Researcher: How can a small protein cover both exposed backbone and greasy side chains? This site on an archaeal DUF123 domain-containing protein presents a strand edge beside a helix bearing leucines and lysines. We start from an 82-residue minibinder.

Target: MERGTYILILRVTKSRRVNVGSLGYVTLTPGYYFYVGSGKRGVNHRIRRHFARKKKPHWHIDYVTTASDVYPIGYLYVPLFVEEDLARCLSRNLSFLKGFGCSDSRAPSHMFYSDDLKRGLSAIKEALTTVVRKSLSRGETYAN

Starting binder: DIIFKVSDSSVDSLAKLLGLSEKEKKKLKKKNKKIKKKLLSGSSEPVQIIFVLGPPPPHIGPPNDDDDDADLIKEILKILFG

The two are predicted to dock like this:
């Protein structure tokens, strides 16, 4: 029963034009994508869905995780509710798919991109450090 | 502060994917146990960020190259833990 925030790590191996529901067509570029999400009732159901190859799309991410040449690798779990803060922080340091996953968020995107794995993960480590420190300094409690 | 940890559920899958010896696998488990030593009575312990590998068998590239998958996972771990 793990509630909190997660970062899904995806590898894209070929350029793909994907219809992402209400967002329209999006071009996925070879490299690494990092999707920021959360689960107030737990992350396990959403995570399991992201790794499923066959599903009826509901969220923007569903159109991406079912596309050809897109490979979910794994995820990072964060035991705090920091989804929007993390997405806003990452949007200053990584390329992103504008409007992706933003129905209830002030962040410009929840889907981030780097063609270089080290650059992408280093940006994520820095953003996590910043956002977690800010969350704890505000007295926010662990999600569980 | 934050620290990175591999999920306990991923250790066996990582050992198989990466070809780890039993000695190397035990070293990885010890590293995770060291992170759990938060009981040093320090009031502000680091927040643990947990990496979880996707369900096995992971096909994180074209389906005919298992060595590429292992190399990618090694690089992820190097970046997170290095």
């Amino acid at each position: 029963m793990e509630r909190g925030t997660y970062i899904l790590i995806l590898r894209v191996t070929k350029s793909r034009r994907v219809n992402v529901g209400s967002l329209g067509y999006v071009t996925l570029t070879p490299g690494y994508y990092f999707y920021v999400g959360s689960g107030k009732r737990g992350v396990n159901h959403r995570i399991r869905r992201h790794f499923a190859r066959k599903k009826k799309p509901h969220w923007h991410i569903d159109y991406v995780t079912t596309a050809s040449d897109v490979y979910p690798i794994g995820y990072l779990y964060v035991p705090l509710f920091v989804e929007e803060d993390l997405a806003r922080c990452l949007s200053r340091n990584l390329s992103f798919l504008k409007g992706f996953g933003c129905s209830d968020s002030r962040a410009p995107s929840h889907m981030f991109y780097s063609d270089d794995l080290k650059r992408g993960l280093s940006a994520i480590k820095e953003a996590l450090t910043t956002v977690v420190r800010k969350s704890l300094s505000r007295g926010e409690t662990y999600a569980n | 502060d934050i620290i990175f940890k591999v999920s306990d559920s991923s250790v066996d899958s990582l050992a198989k994917l990466l070809g780890l010896s039993e000695k190397e696998k035990k070293k990885l488990k010890k590293k995770n146990k060291k992170i759990k030593k938060k009981l040093l009575s320090g009031s502000s312990e680091p927040v643990q960020i947990i990496f979880v590998l996707g369900p096995p068998p992971p096909h994180i590239g074209p389906p005919n190259d298992d060595d590429d998958d292992a190399d990618l996972i090694k690089e992820i771990l190097k970046i997170l833990f290095g």

Modeller: All structures and binding effects here, however plausible, are computed rather than measured. The binder's second strand pairs with the target's edge through the backbones of Ile50 and Val52, while Ile49 and Phe51 rest on target Leu76. Its first strand and third helix lean against the target helix.

Researcher: What do Ile50Thr, Leu53Pro and Gly61Lys do?

Modeller: Predicted affinity decreases. Thr50 keeps the backbone hydrogen bond to target Tyr77 but loses isoleucine's packing there. Pro53, like leucine, only grazes the target, and Lys61 finds no stable partner from its loop. Proline may strain the strand, but this step cannot separate the causes.

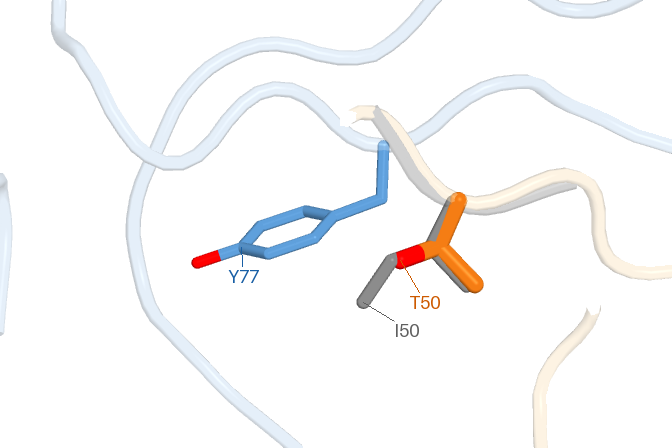
Ile50Thr beside target Tyr77, with the old side chain gray, the new one orange and target residues blue. Throughout, dashed lines are the polar contacts of just the one model drawn; the text goes by what most predictions agree on, which may be fewer bonds.

Researcher: And Gln48Ile, Phe51Tyr and Ile79Tyr?

Modeller: They are strongly disfavored by the calculation, which yields no reliable bound arrangement. Previously, binder Phe51 lay against target Leu76, and Ile79 against target Leu117, Lys118 and Leu121. An added hydroxyl or a bulky ring may fit poorly in these largely nonpolar surroundings.

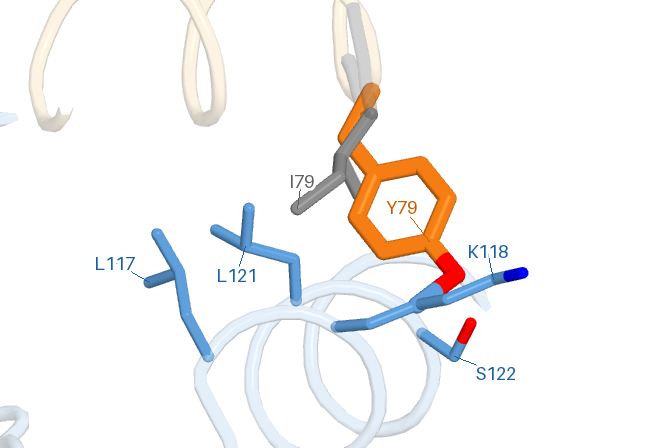
Ile79Tyr with target Leu117, Lys118, Leu121 and Ser122.

Researcher: What about Phe4Asp, Ile50Tyr and Gly61Trp?

Modeller: That variant is predicted to bind far more weakly, and its placement is uncertain. Phe4, in the first strand, had covered target Leu76, Lys125 and Leu128. Burying a carboxylate among leucines is probably costly, though either new aromatic ring could also interfere.

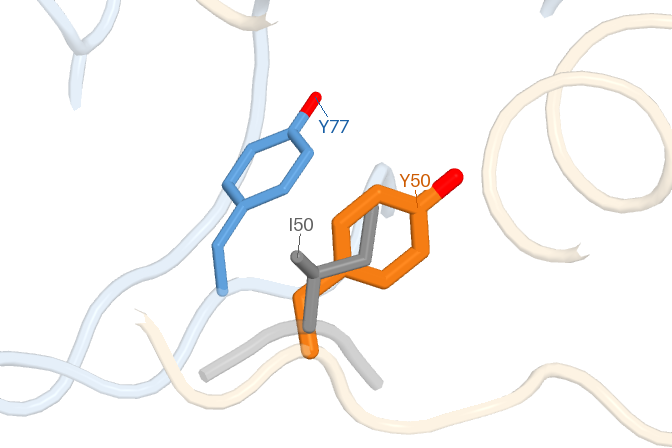
Ile50Tyr beside target Tyr77.

Researcher: How do Gly54Phe and Ile79Met fare?

Modeller: They underperform in silico. In the loop, Phe54 keeps glycine's backbone bond to target Ile73 and adds broad packing, including target Leu8, Ile47 and Phe51. However, Met79 retains only target Leu121, and binder Leu80 loses its hold on target Lys125. Losses along the helix may outweigh the loop's gains.

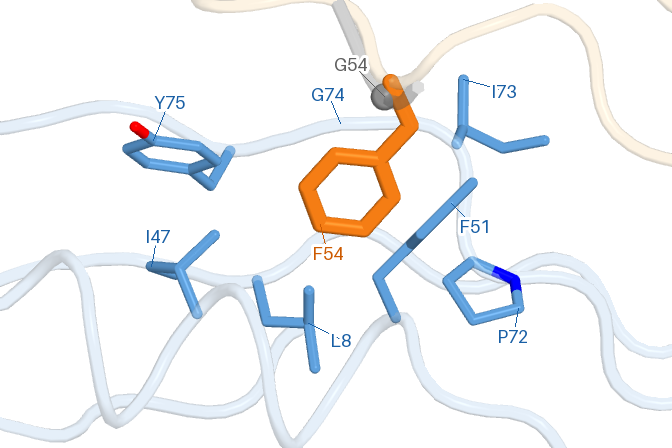
Gly54Phe among target Leu8, Ile47, Phe51, Pro72, Ile73, Gly74 and Tyr75.

Researcher: Take Ile2Tyr with Ile76Val.

Modeller: The pair is expected to hurt. Tyr2 makes hydrogen bonds to target Thr129 and the Lys125 backbone but gives up isoleucine's contact with target Val132. In the third helix, the shorter Val76 no longer reaches target Ile73. Hydrogen bonds must compete with water, so they may not repay the lost packing.

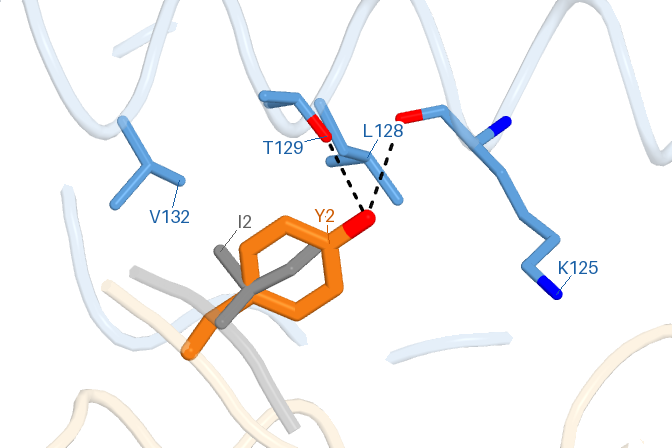
Ile2Tyr with target Lys125, Leu128, Thr129 and Val132.

Researcher: What happens with Ile2Val and Gly61Asp?

Modeller: The design is predicted to bind more weakly. Val2 still touches target Thr129 and Val132 but releases Leu128, which binder Ile49 picks up. Asp61 loses glycine's faint contacts, and perhaps the loop needs glycine's flexibility. The starting sequence remains the working design.

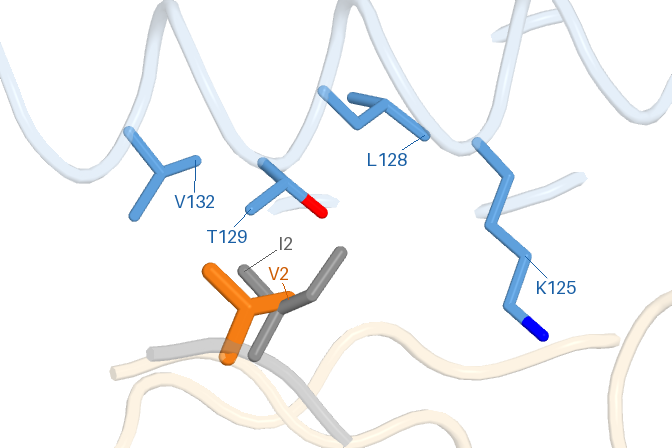
Ile2Val with target Lys125, Leu128, Thr129 and Val132.

Researcher: And Ile2Val with Phe4Leu and Asp69Tyr?

Modeller: Predicted affinity increases, and this becomes the working design. Both first-strand residues shrink: Val2 keeps only target Val132, and Leu4 just brushes target Leu76. Binder Ile49 gains target Leu128, while Tyr69, replacing an unengaged aspartate in the third helix, skims target Ile73. These contacts do not readily explain the gain, and no single substitution can take the credit.

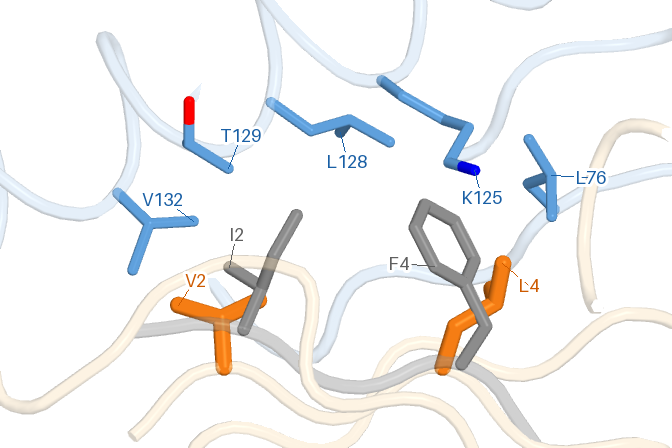
Ile2Val and Phe4Leu with target Leu76, Lys125, Leu128, Thr129 and Val132.

Researcher: From there, what do Leu40Glu and Ile50Val do?

Modeller: Predicted affinity is about unchanged, so neither is kept. Position 40, in the second helix, has no lasting target contact either way. Val50 preserves the backbone bond to target Tyr77, as suits another beta-branched, strand-forming residue.

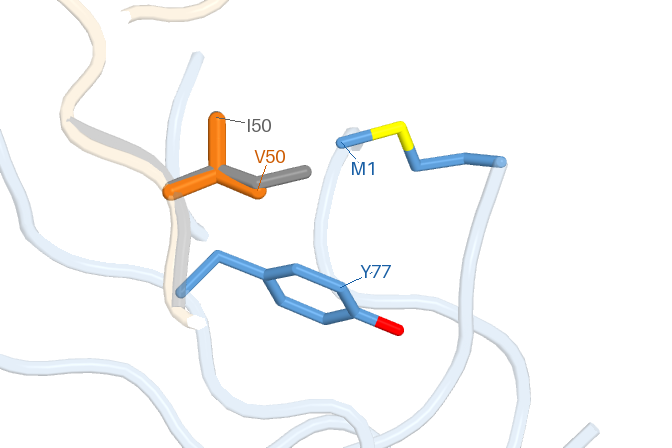
Ile50Val with target Met1 and Tyr77.

Researcher: How about Ile49Leu, Phe51Tyr and Leu80Arg?

Modeller: This step is expected to hurt badly, and no dependable complex emerges. Ile49 had nestled against target Leu76, Val78 and Leu128, binder Phe51 against target Leu76, and Leu80 against target Lys125. Altered branching, a new hydroxyl or a positive charge near lysine could each be responsible. Phe51Tyr has now appeared in two large setbacks, though never alone.

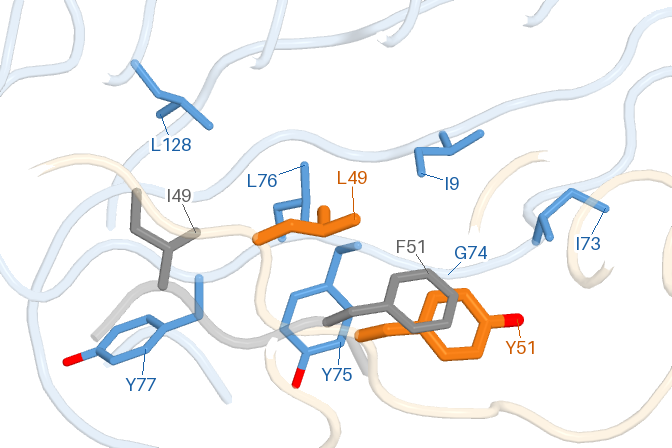
Ile49Leu and Phe51Tyr, overlaid on the earlier design's pose, with target Ile9, Ile73 through Tyr77, and Leu128.

Researcher: What of Leu39Ala and Glu75Gln?

Modeller: The calculation is essentially indifferent, and the working design stands. Neither leucine nor alanine at 39 steadily engages the target. Glu75 rested against target Leu117, whereas Gln75 only grazes it, suggesting that neither this contact nor the charge is critical.

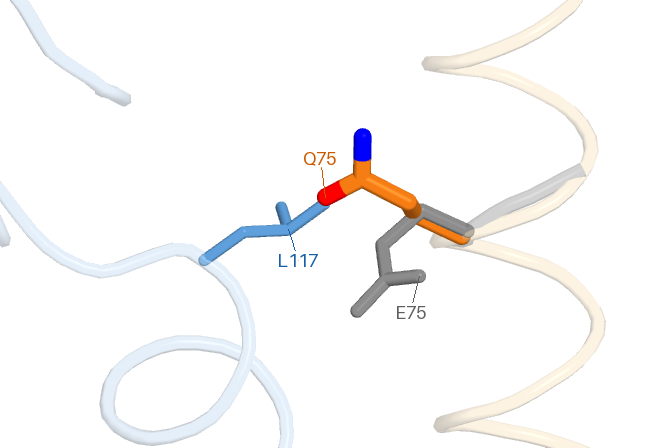
Glu75Gln beside target Leu117.

Researcher: Consider Ile50Phe, Pro57Gln and Leu80Gln.

Modeller: Predicted affinity decreases sharply, and the binder cannot be placed with confidence. Ile50 had paired with target Tyr77, loop residue Pro57 had touched target Tyr71, and Leu80 had met target Lys125. Losing beta-branching, loop rigidity or a nonpolar helix contact might each contribute.

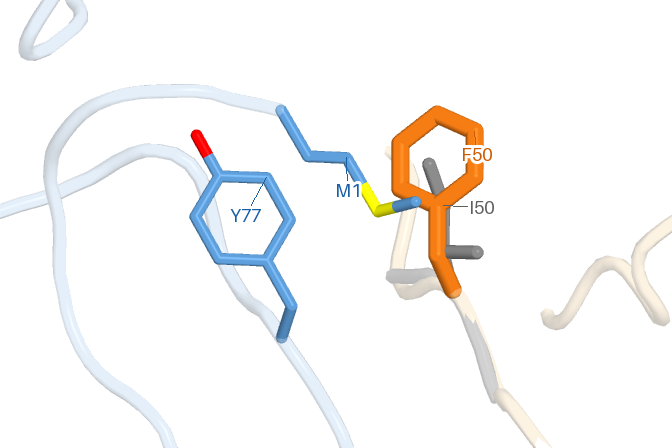
Ile50Phe with target Met1 and Tyr77.

Researcher: And Pro55Ser, Glu75Gln and Leu80Met?

Modeller: They are disfavored by the calculation. Ser55 loses proline's packing against target Phe51, and nearby Pro58 lets go of target Arg53. Met80 spreads over target Leu76, Leu121 and Lys125 but lacks leucine's backbone hydrogen bond to that lysine. Gln75 still meets target Leu117 and seemed tolerated earlier, making the other substitutions likelier causes.

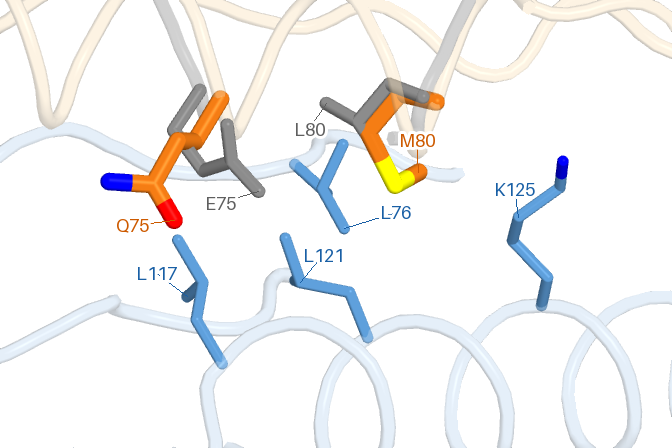
Leu80Met and Glu75Gln with target Leu76, Leu117, Leu121 and Lys125.

Researcher: What follows from Leu40Phe and Phe51Leu?

Modeller: The variant is predicted to bind more weakly. Position 40 stays off the interface, and Leu51 touches target Leu76 just as phenylalanine did. The contacts leave this unexplained, although the larger ring may fill the space better.

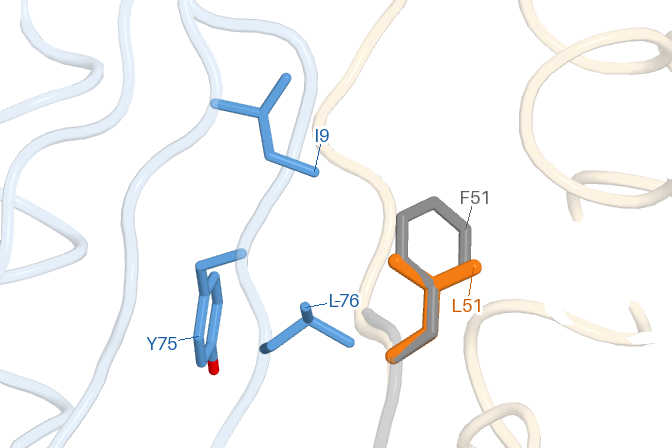
Binder Phe51Leu with target Ile9, Tyr75 and Leu76.

Researcher: How do Leu40Thr, Ile49Tyr and Ile73Val compare?

Modeller: They underperform by a wide margin in silico. Tyr49 keeps target Val78 and Leu128 but loses Leu76. Binder positions 40 and 73 have little or no target contact before or after. I suspect tyrosine fits poorly where compact isoleucine sat, though the others could disturb the binder's fold.

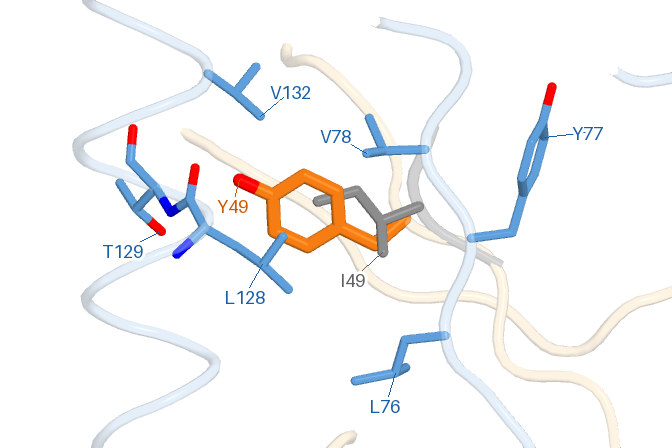
Ile49Tyr with target Leu76, Tyr77, Val78, Leu128, Thr129 and Val132.

Researcher: What about Pro58Leu and Leu72Ser?

Modeller: They are expected to hurt. Leu58 loses proline's contact with target Arg53. In the third helix, Leu72 spanned target Arg11, Tyr32 and Ile73, while serine keeps only Tyr32, adding a hydrogen bond. That bond and a new salt bridge from binder Asp68 to target Arg11 apparently fail to compensate.

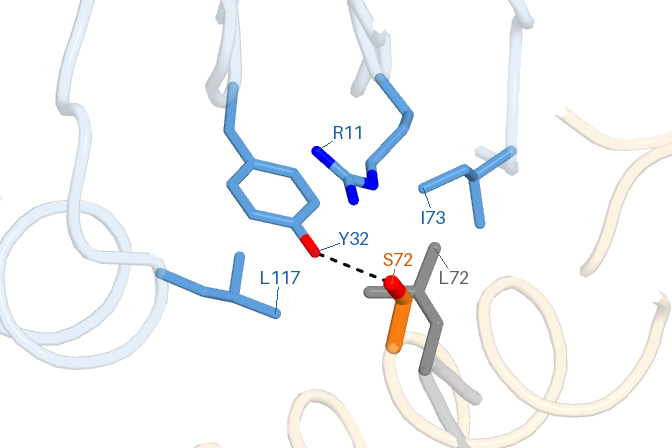
Leu72Ser with target Arg11, Tyr32, Ile73 and Leu117.

Researcher: And Ile35Val, Glu45Ile and Ile49Gln?

Modeller: Predicted affinity decreases greatly. Positions 35 and 45 touch the target lightly at most. Gln49, like tyrosine there, retains target Val78 and Leu128 but drops Leu76. A polar amide in this oily patch is the likeliest problem, though it is not isolated.

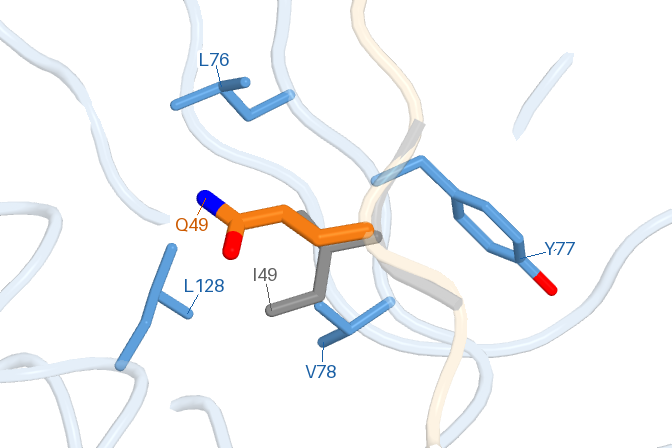
Ile49Gln with target Leu76, Tyr77, Val78 and Leu128.

Researcher: What do Gln48Pro and Ile50Thr do?

Modeller: The variant is predicted to bind more tightly and becomes the working design. Pro48 settles against target Pro79, which glutamine only brushed, and Thr50 keeps the backbone bond to target Tyr77. Binder Leu39 and Ser44 now engage target Tyr142, and Glu45 reaches target Leu136, although Leu80 loses its packing on target Lys125. Proline may fix this end of the strand in a useful shape. Ile50Thr also belonged to a disfavored step, so its own contribution is unclear.

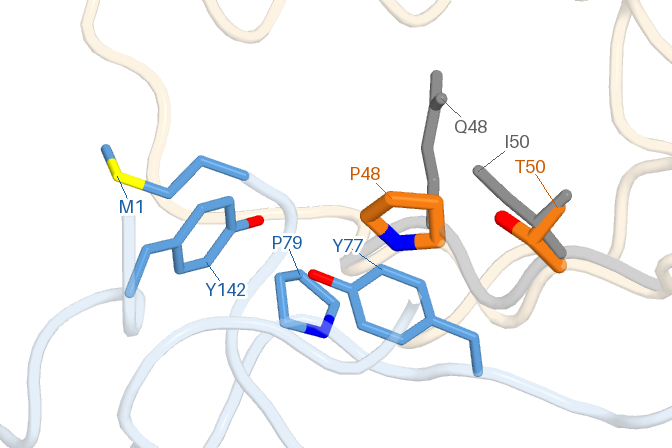
Ile50Thr and Gln48Pro with target Met1, Tyr77, Pro79 and Tyr142.

Researcher: Which design comes out best overall?

Modeller: That one, carrying Ile2Val, Phe4Leu, Gln48Pro, Ile50Thr and Asp69Tyr. It is predicted to bind far more tightly than the start, with a confidently modelled interface.

Final binder: DVILKVSDSSVDSLAKLLGLSEKEKKKLKKKNKKIKKKLLSGSSEPVPITFVLGPPPPHIGPPNDDDDYADLIKEILKILFG

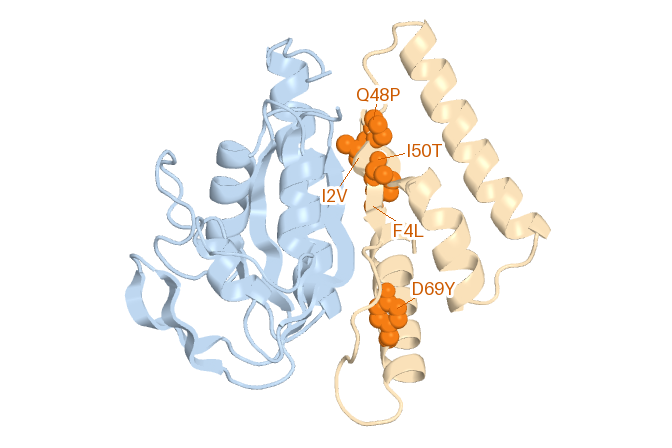
The final complex, with the target pale blue, the binder pale orange and side chains that differ from the start as orange spheres.

Researcher: So what does this target want from a binder?

Modeller: The predictions favor backbone pairing flanked by well-fitted nonpolar side chains. Binder positions 50, 52 and 54 hydrogen-bond to the backbones of target Tyr77, Tyr75 and Ile73. Position 50 accepts beta-branched isoleucine, valine or threonine. Isoleucine at 49 and phenylalanine at 51 are preferred over target Leu76, with proline at 48 against target Pro79.

On one flank, the calculation favors keeping the binder's loop prolines and its aliphatic Leu72, Ile76, Ile79 and Leu80, which cover the surface around target Ile73, Leu117 and Leu121. On the other, modest hydrophobic residues suffice at binder positions 2 and 4, at least alongside Tyr69.

The predictions argue against polar or aromatic residues at 49, rings at 50, tyrosine at 51, charge at 4 or 80, and trading nonpolar packing for hydrogen bonds. Because every step combines substitutions, each of these preferences remains an inference.